Q: The target is an NTF2-related export protein from Steinernema: MAAASALTKEDEEVCQSTNEFVKIYHKTVDQNRSRLNHLYCLQKATLVWNGTPVEGPDDIQAFWEKLPTSTHRMNTLDAQKMVVPNMDGILITITGNVTFDGPAGDHVFTHSLVLEKEDGIYKVRSDQYRFLD

The starting binder is a nanobody: QVQLQESGGGLVQAGGSLRVSCAASGRTFSDLAVAWFRQAPGKEREFLAAMGFDETTQYGDSVRGRFTISRDYAKNSVDLQLDGLRPEDTAVYYCAAGALYVPGTGEEEYAYWGQGTQVTVSS

Co-folded model of the target and the binder:
């Protein structure tokens, strides 16, 4: 019991902050894809979507804009600060359900994101998105 | 590094309106939460309004219904429309920005501050 509730205040604040980021991300990809590029690092941002690599924030946005309208529902979120020299990064792993309009339909998905500070704010450096079903 | 510049302050009669503007250079300003605060002589700094990445807004109780925050992406600015001004609205108005997506009401959440613009409301 005590070990399960032994997270520090800083760990709890990081988890809350990343949960807020992911809610912003899902809202953006579901409702305002024209601003999705703002959530990715300008330098060397990469998405792998069901095995297809997409490079750069503008191309990542354009990729999502070609997909049917989506509704994401997050089931789990895990976040971990990375200890890498000269990098202030956060690894996020999400599982959930997504519904796409039309025949693309419903899926169980996983989404792993590496966030890194660019100009003082966390943005996505790299992510992988995959349907599990 | 974000540098903020307020403009639009001045002298206005009671009941009048004024628009103050906060502009910055750089791509990241439109990504940040932006807030307006004010400080009258001898008083503590007061939260007025904030807007986040998704345009979610918050307003201080004393200005709700009278002040309106808006963002202009083409001008890379965040404006505060001040309506129904009263002499007690006389203050230096400050723009602030923080490295956060969701707006808060505490001044400690905002890392970047402008130098302020004076608004004076006469009787």
């Amino acid at each position: 019991m005590a070990a399960a509730s032994a997270l520090t205040k800083e760990d709890e604040e990081v988890c809350q902050s990343t949960n807020e980021f992911v809610k912003i991300y899902h809202k953006t990809v579901d409702q305002n894809r024209s601003r999705l590029n703002h959530l990715y690092c300008l330098q060397k941002a990469t998405l792998v979507w069901n095995g297809t690599p997409v490079e750069g924030p503008d191309d990542i946005q354009a990729f999502w804009e070609k997909l049917p309208t989506s509704t994401h529902r997050m089931n789990t979120l895990d976040a971990q600060k990375m200890v890498v020299p000269n990098m202030d990064g956060i690894l996020i792993t999400i599982t959930g359900n997504v519904t796409f309009d039309g025949p693309a339909g419903d899926h169980v998905f996983t989404h792993s994101l590496v966030l890194e500070k660019e100009d003082g704010i966390y943005k996505v450096r790299s992510d992988q998105y995959r349907f599990l079903d | 590094q974000v540098q903020l510049q307020e403009s639009g302050g001045g002298l206005v009669q009671a009941g009048g309106s004024l628009r103050v503007s906060c502009a910055a250079s750089g791509r990241t300003f439109s990504d940040l939460a932006v807030a307006w605060f004010r400080q009258a002589p001898g008083k503590e700094r007061e939260f007025l309004a904030a807007m986040g990445f998704d345009e979610t807004t918050q307003y201080g109780d004393s200005v709700r219904g009278r002040f309106t925050i808006s963002r202009d992406y083409a001008k890379n600015s965040v404006d505060l429309q001040l309506d129904g001004l009263r002499p007690e609205d006389t203050a230096v108005y400050y723009c602030a920005a923080g490295a956060l997506y969701v707006p808060g009401t505490g001044e400690e959440e905002y890392a970047y501050w402008g130098q302020g613009t004076q608004v004076t409301v006469s009787s």

Where do they meet?

A: The binder covers a largely helical patch where the target's hydrophobic F21, I24, L39 and I121 lie alongside K27, R35, H38 and K123. Numbering is sequential along each chain, with no antibody scheme. All structures and binding changes here are computed rather than measured.

Q: Tell me whether A99V+Y101G affects binding.

A: It seems to: predicted binding weakens greatly. In the starting CDR3, A99 rests against target I121, while Y101 contacts target F21, I24, L39 and I121 and hydrogen-bonds to the Y122 backbone. The mutant cannot be placed reliably. Losing the ring is a plausible cause, though valine may contribute.

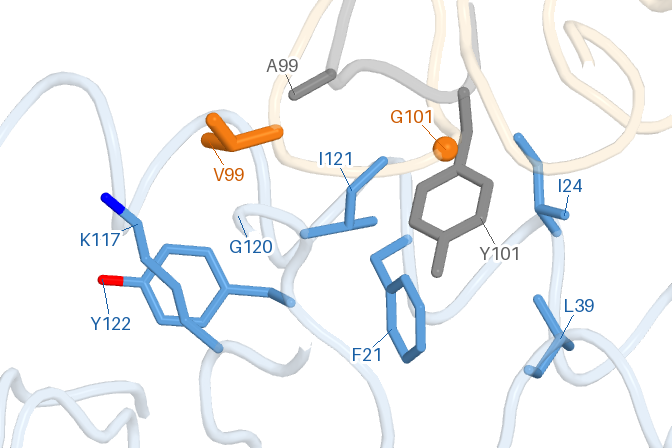
Y101G+A99V is shown near target F21, I24, L39 and I121, with old side chains gray, new ones orange and target residues blue. Here and below, any dashes link polar atoms that lie close in one sampled model; the discussion ignores those that don't recur across predictions.

Q: Would S30I+Y101K disrupt binding?

A: Yes, severe disruption is predicted. Binder S30, in CDR1, normally hydrogen-bonds through its backbone to target R35. No dependable pose emerges, but lysine at 101 would bring a charge into a hydrophobic patch, probably a poor exchange for tyrosine.

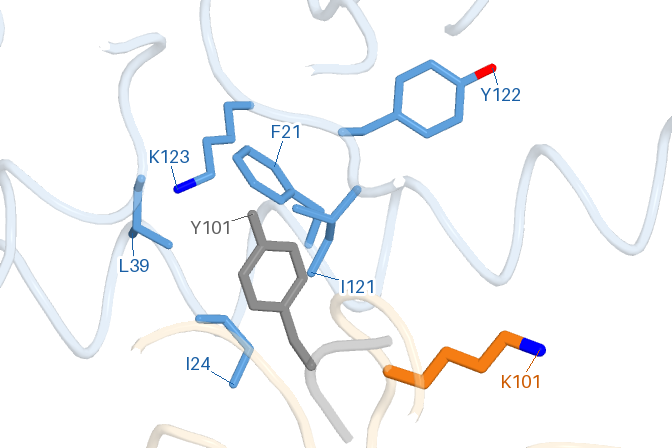
Y101K is overlaid on the earlier pose, near target F21, I24, L39 and I121.

Q: I'm worried D31L+A99R might wreck binding. Should I be?

A: Yes, binding is predicted to worsen sharply. D31, in CDR1, forms salt bridges with target R35 and K123 and a hydrogen bond with H38. Leucine's side chain can make none of these, and arginine at 99 might crowd target I121. The mutant's placement is too uncertain to check.

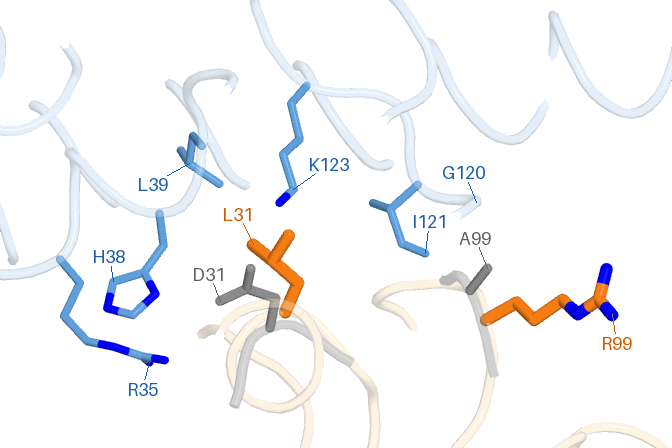
D31L+A99R is shown with target R35, H38, I121 and K123.

Q: Say we engineered Q58L into the binder. Gain, loss, or no real change?

A: A predicted gain, making this mutant the current lead. Neither glutamine nor leucine at this CDR2 position keeps steady contact with the target, so the contacts don't explain the improvement.

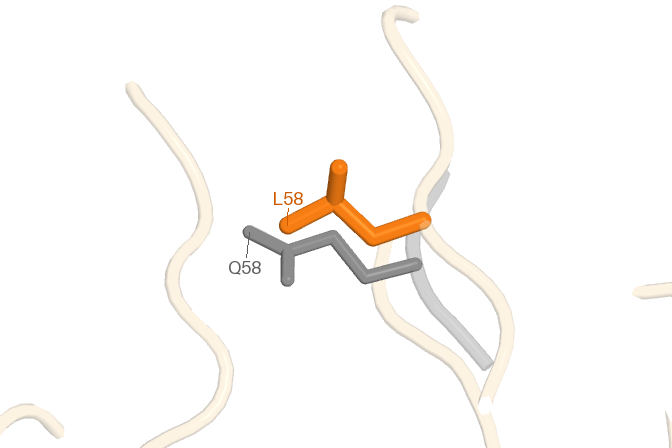
Q58L is shown with no target residue close enough to draw.

Q: Tell me whether adding D54V+Y101W affects binding.

A: It seems to: modelled binding becomes far weaker. D54, in CDR2, lies against target I24 and K27 and pairs with the lysine's charge, which valine cannot do. Tryptophan keeps 101 aromatic but may fit poorly and lacks tyrosine's hydroxyl. There is no trustworthy pose, and either edit could be responsible.

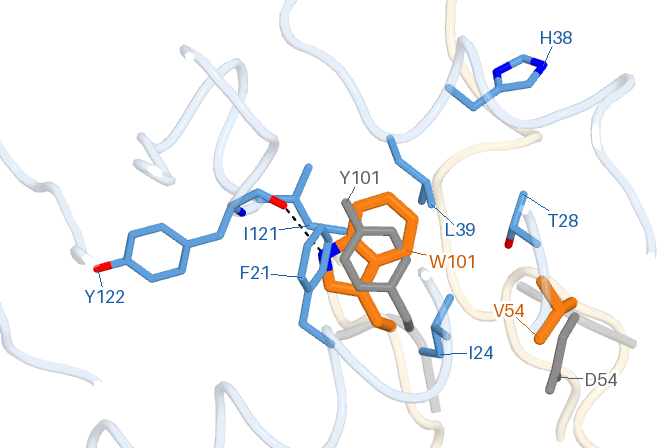
Y101W+D54V is shown with target F21, I24, L39 and Y122.

Q: Would S30G+G106S disrupt binding?

A: Yes, weaker binding is expected. In the current lead, S30 hydrogen-bonds to target R35 through both backbone and side chain. Glycine keeps only the backbone bond, and binder D31 also loses its salt bridge to R35. Position 106, in CDR3, has no lasting contact either way, which points tentatively to S30G.

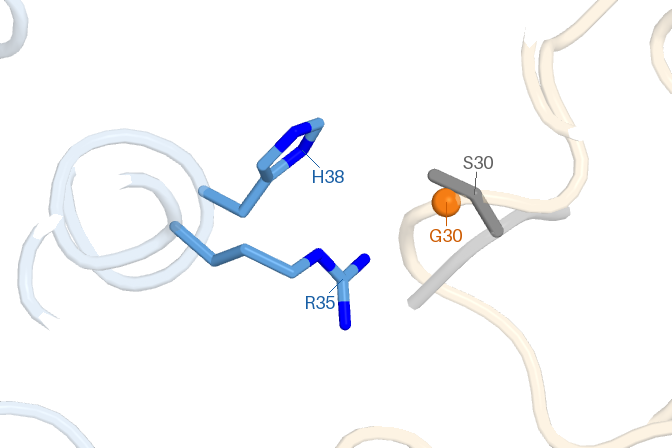
S30G is shown beside target R35 and H38.

Q: Should I worry that R27Q+S30D might wreck binding?

A: Yes, binding is predicted to worsen. R27, in CDR1, leans on target L42, a contact glutamine gives up. Aspartate at 30 keeps the backbone bond to target R35 and touches H38, but serine's side-chain bond disappears, as does binder D31's bridge to R35. An extra acid near arginine apparently doesn't compensate.

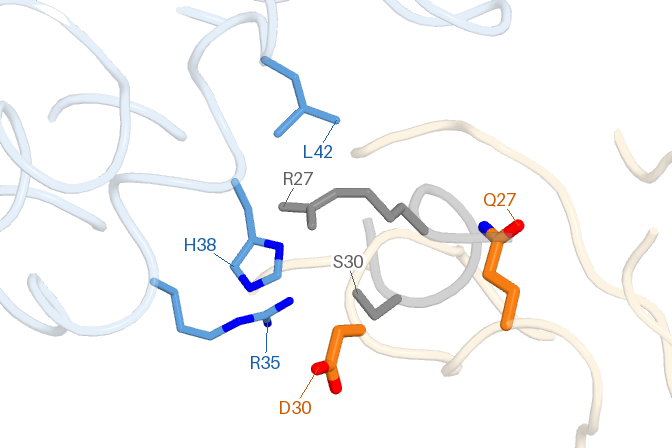
S30D+R27Q is shown with target R35, H38 and L42.

Q: Say we introduced L100S+G104R. Gain, loss, or no real change?

A: A computed gain, and both CDR3 edits join the current lead. Position 100 only grazes target E20 and I121, before and after. G104 has no steady partner, whereas arginine forms a salt bridge with target E20. That charge pair probably helps, even as binder R27 leaves target L42, but neither edit is tested alone.

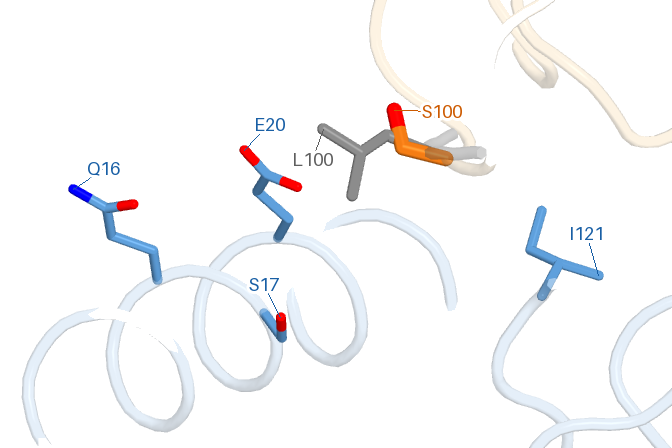
L100S is shown near target Q16, S17, E20 and I121.

Q: Tell me whether A33S+A99L+P103V+G106Y affects binding.

A: It seems to: predicted binding improves, and this becomes the current lead. A99 merely brushes target G120 and I121, while the longer leucine settles against G120. Binder R27 also regains target L42. Positions 33, 103 and 106 make no sustained target contact before or after. Leucine may fill a gap, though the other edits could help by shaping the loops.

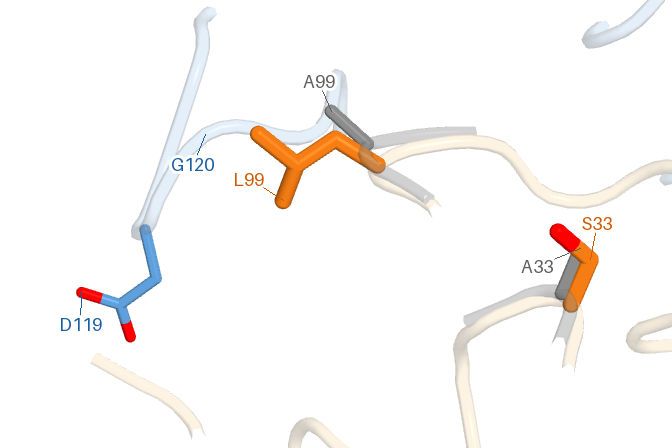
A99L+A33S is shown with target D119 and G120.

Q: Would R27Y+L32F+F53H+S100N disrupt binding?

A: Yes, the predicted loss is large, with no reliable binding arrangement. F53, in CDR2, nestles against target I24, R35, H38 and L39, which the more polar histidine may suit less well. Binder R27 contacts target H38, L42 and the N37 backbone, while binder L32 and S100 only skim the surface. The four effects can't be separated.

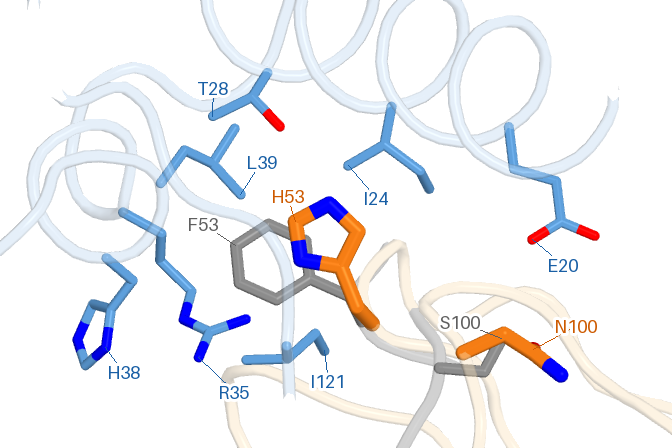
F53H+S100N is overlaid on the earlier pose, near target E20, I24, R35, H38 and L39.

Q: I'm worried about D31L on its own. Should I be?

A: Yes, binding is predicted to weaken. Leucine lies against target I121 and K123 but gives up aspartate's hydrogen bond to H38 and salt bridge to K123. Binder S30 loses a bond to target R35, and binder Y101 loses target L39. Although binder T28 gains hydrogen bonds to target D119 and K123, this polar spot seems to prefer the acid.

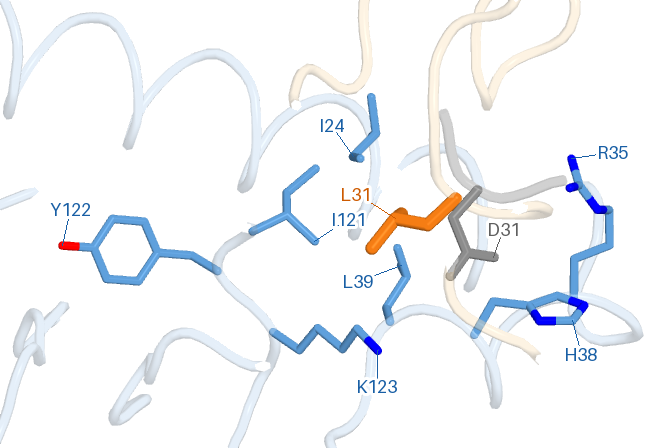
D31L is shown with target R35, H38, I121 and K123.

Q: Say we made S30H+L99I. Gain, loss, or no real change?

A: A large predicted loss. Histidine retains only the backbone bond to target R35, and isoleucine, branching nearer the backbone than leucine, scarcely reaches target G120 and I121. Binder R27 and D31 also lose target L42 and H38, respectively, suggesting that CDR1 sits less snugly.

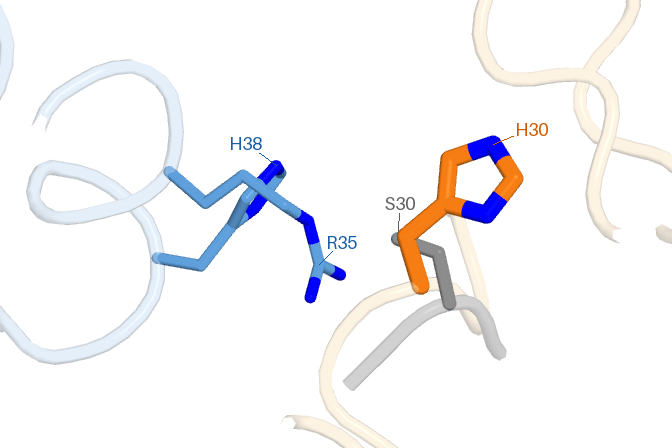
S30H is shown beside target R35 and H38.

Q: Tell me whether S30I+L58Q+R104T+E107P affects binding.

A: It seems to: computed binding weakens. Isoleucine at 30 touches target H38 but loses the side-chain bond to R35, and threonine at 104 drops the bridge to target E20. Positions 58 and 107 still lack steady contacts, though L58Q undoes an earlier gain. Together these changes appear to outweigh a new hydrogen bond from binder Y73 to target R35.

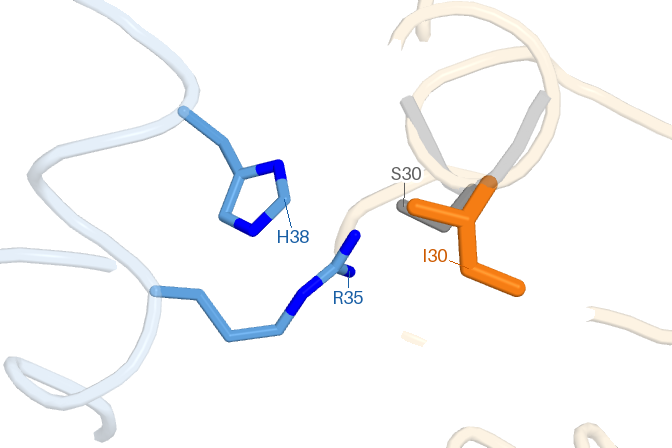
S30I is shown beside target R35 and H38.

Q: Would F53S+Y101Q disrupt binding?

A: Yes, binding is expected to be far worse. Both original rings cover target I24 and L39, and Y101 also reaches target F21 and I121. The mutant has no convincing pose, presumably because smaller polar side chains cannot cover that hydrophobic surface.

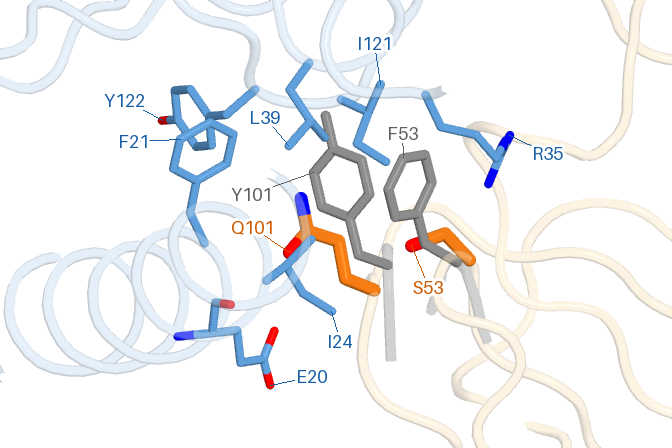
Y101Q+F53S is overlaid on the earlier pose, near target F21, I24, L39 and I121.

Q: I'm worried D31A+Y101S might wreck binding. Should I be?

A: Yes, a steep decline is predicted. Alanine removes the acid that engages target H38 and K123, and serine removes the ring from the hydrophobic patch. Where the mutant would sit is unclear, but CDR1 and CDR3 probably both lose their hold.

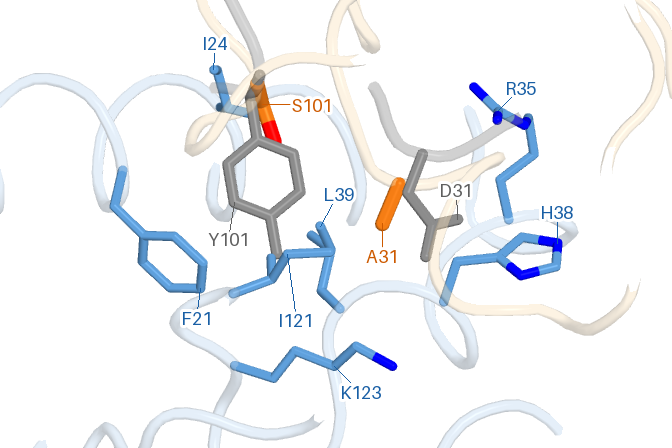
Y101S+D31A is shown with target F21, I24, H38 and K123.

Q: Say we engineered in S30E+D31L+F53Y+R104G. Gain, loss, or no real change?

A: A heavy predicted loss, with no well-defined pose. The edits remove the side chains at 30, 31 and 104 that bond to target R35, H38, K123 and E20, and add a hydroxyl to the ring at 53. Losing those polar links could suffice, so tyrosine's own effect is unknown.

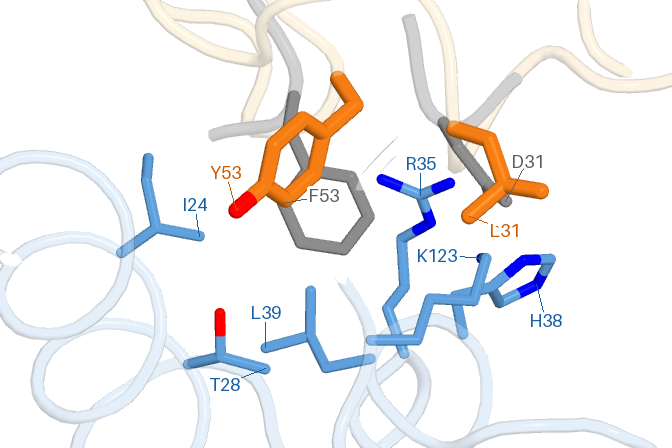
F53Y+D31L is overlaid on the earlier pose, near target I24, R35, H38 and K123.

Q: Which design comes out best?

A: The current lead, carrying A33S+Q58L+A99L+L100S+P103V+G104R+G106Y, has a confidently modelled interface and is predicted to bind far better than the start. Its sequence is: QVQLQESGGGLVQAGGSLRVSCAASGRTFSDLSVAWFRQAPGKEREFLAAMGFDETTLYGDSVRGRFTISRDYAKNSVDLQLDGLRPEDTAVYYCAAGLSYVVRTYEEEYAYWGQGTQVTVSS

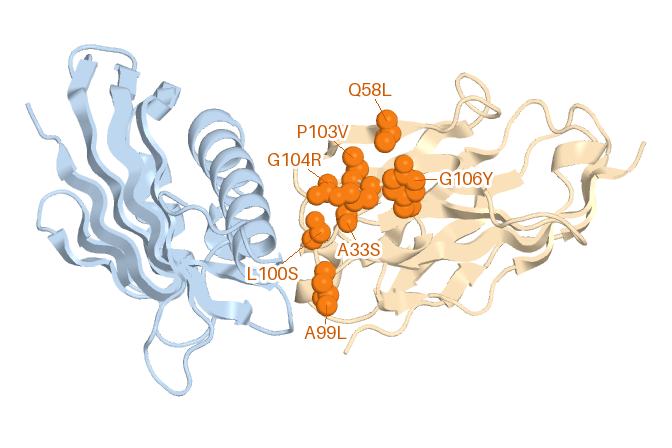
The whole final complex shows the target in pale blue, the binder in pale orange and side chains that differ from the start as orange spheres.

Q: What does this target want from a binder?

A: The predictions favor aromatic rings, the binder's F53 and Y101, over the patch formed by target F21, I24, L39 and I121. Around them, they favor matched polar partners: binder S30 for target R35, the acids D31 and D54 for target K123 and K27, and binder R104 for target E20. Leucine at 99 appears to suit target G120, and leucine at 58 helps for reasons the contacts don't reveal.

They argue against trading the acid at 31 for leucine, and for caution in replacing S30, F53 or Y101. Every mutant altering those three fares worse, even with another aromatic at 53 or 101, though each carries other edits too.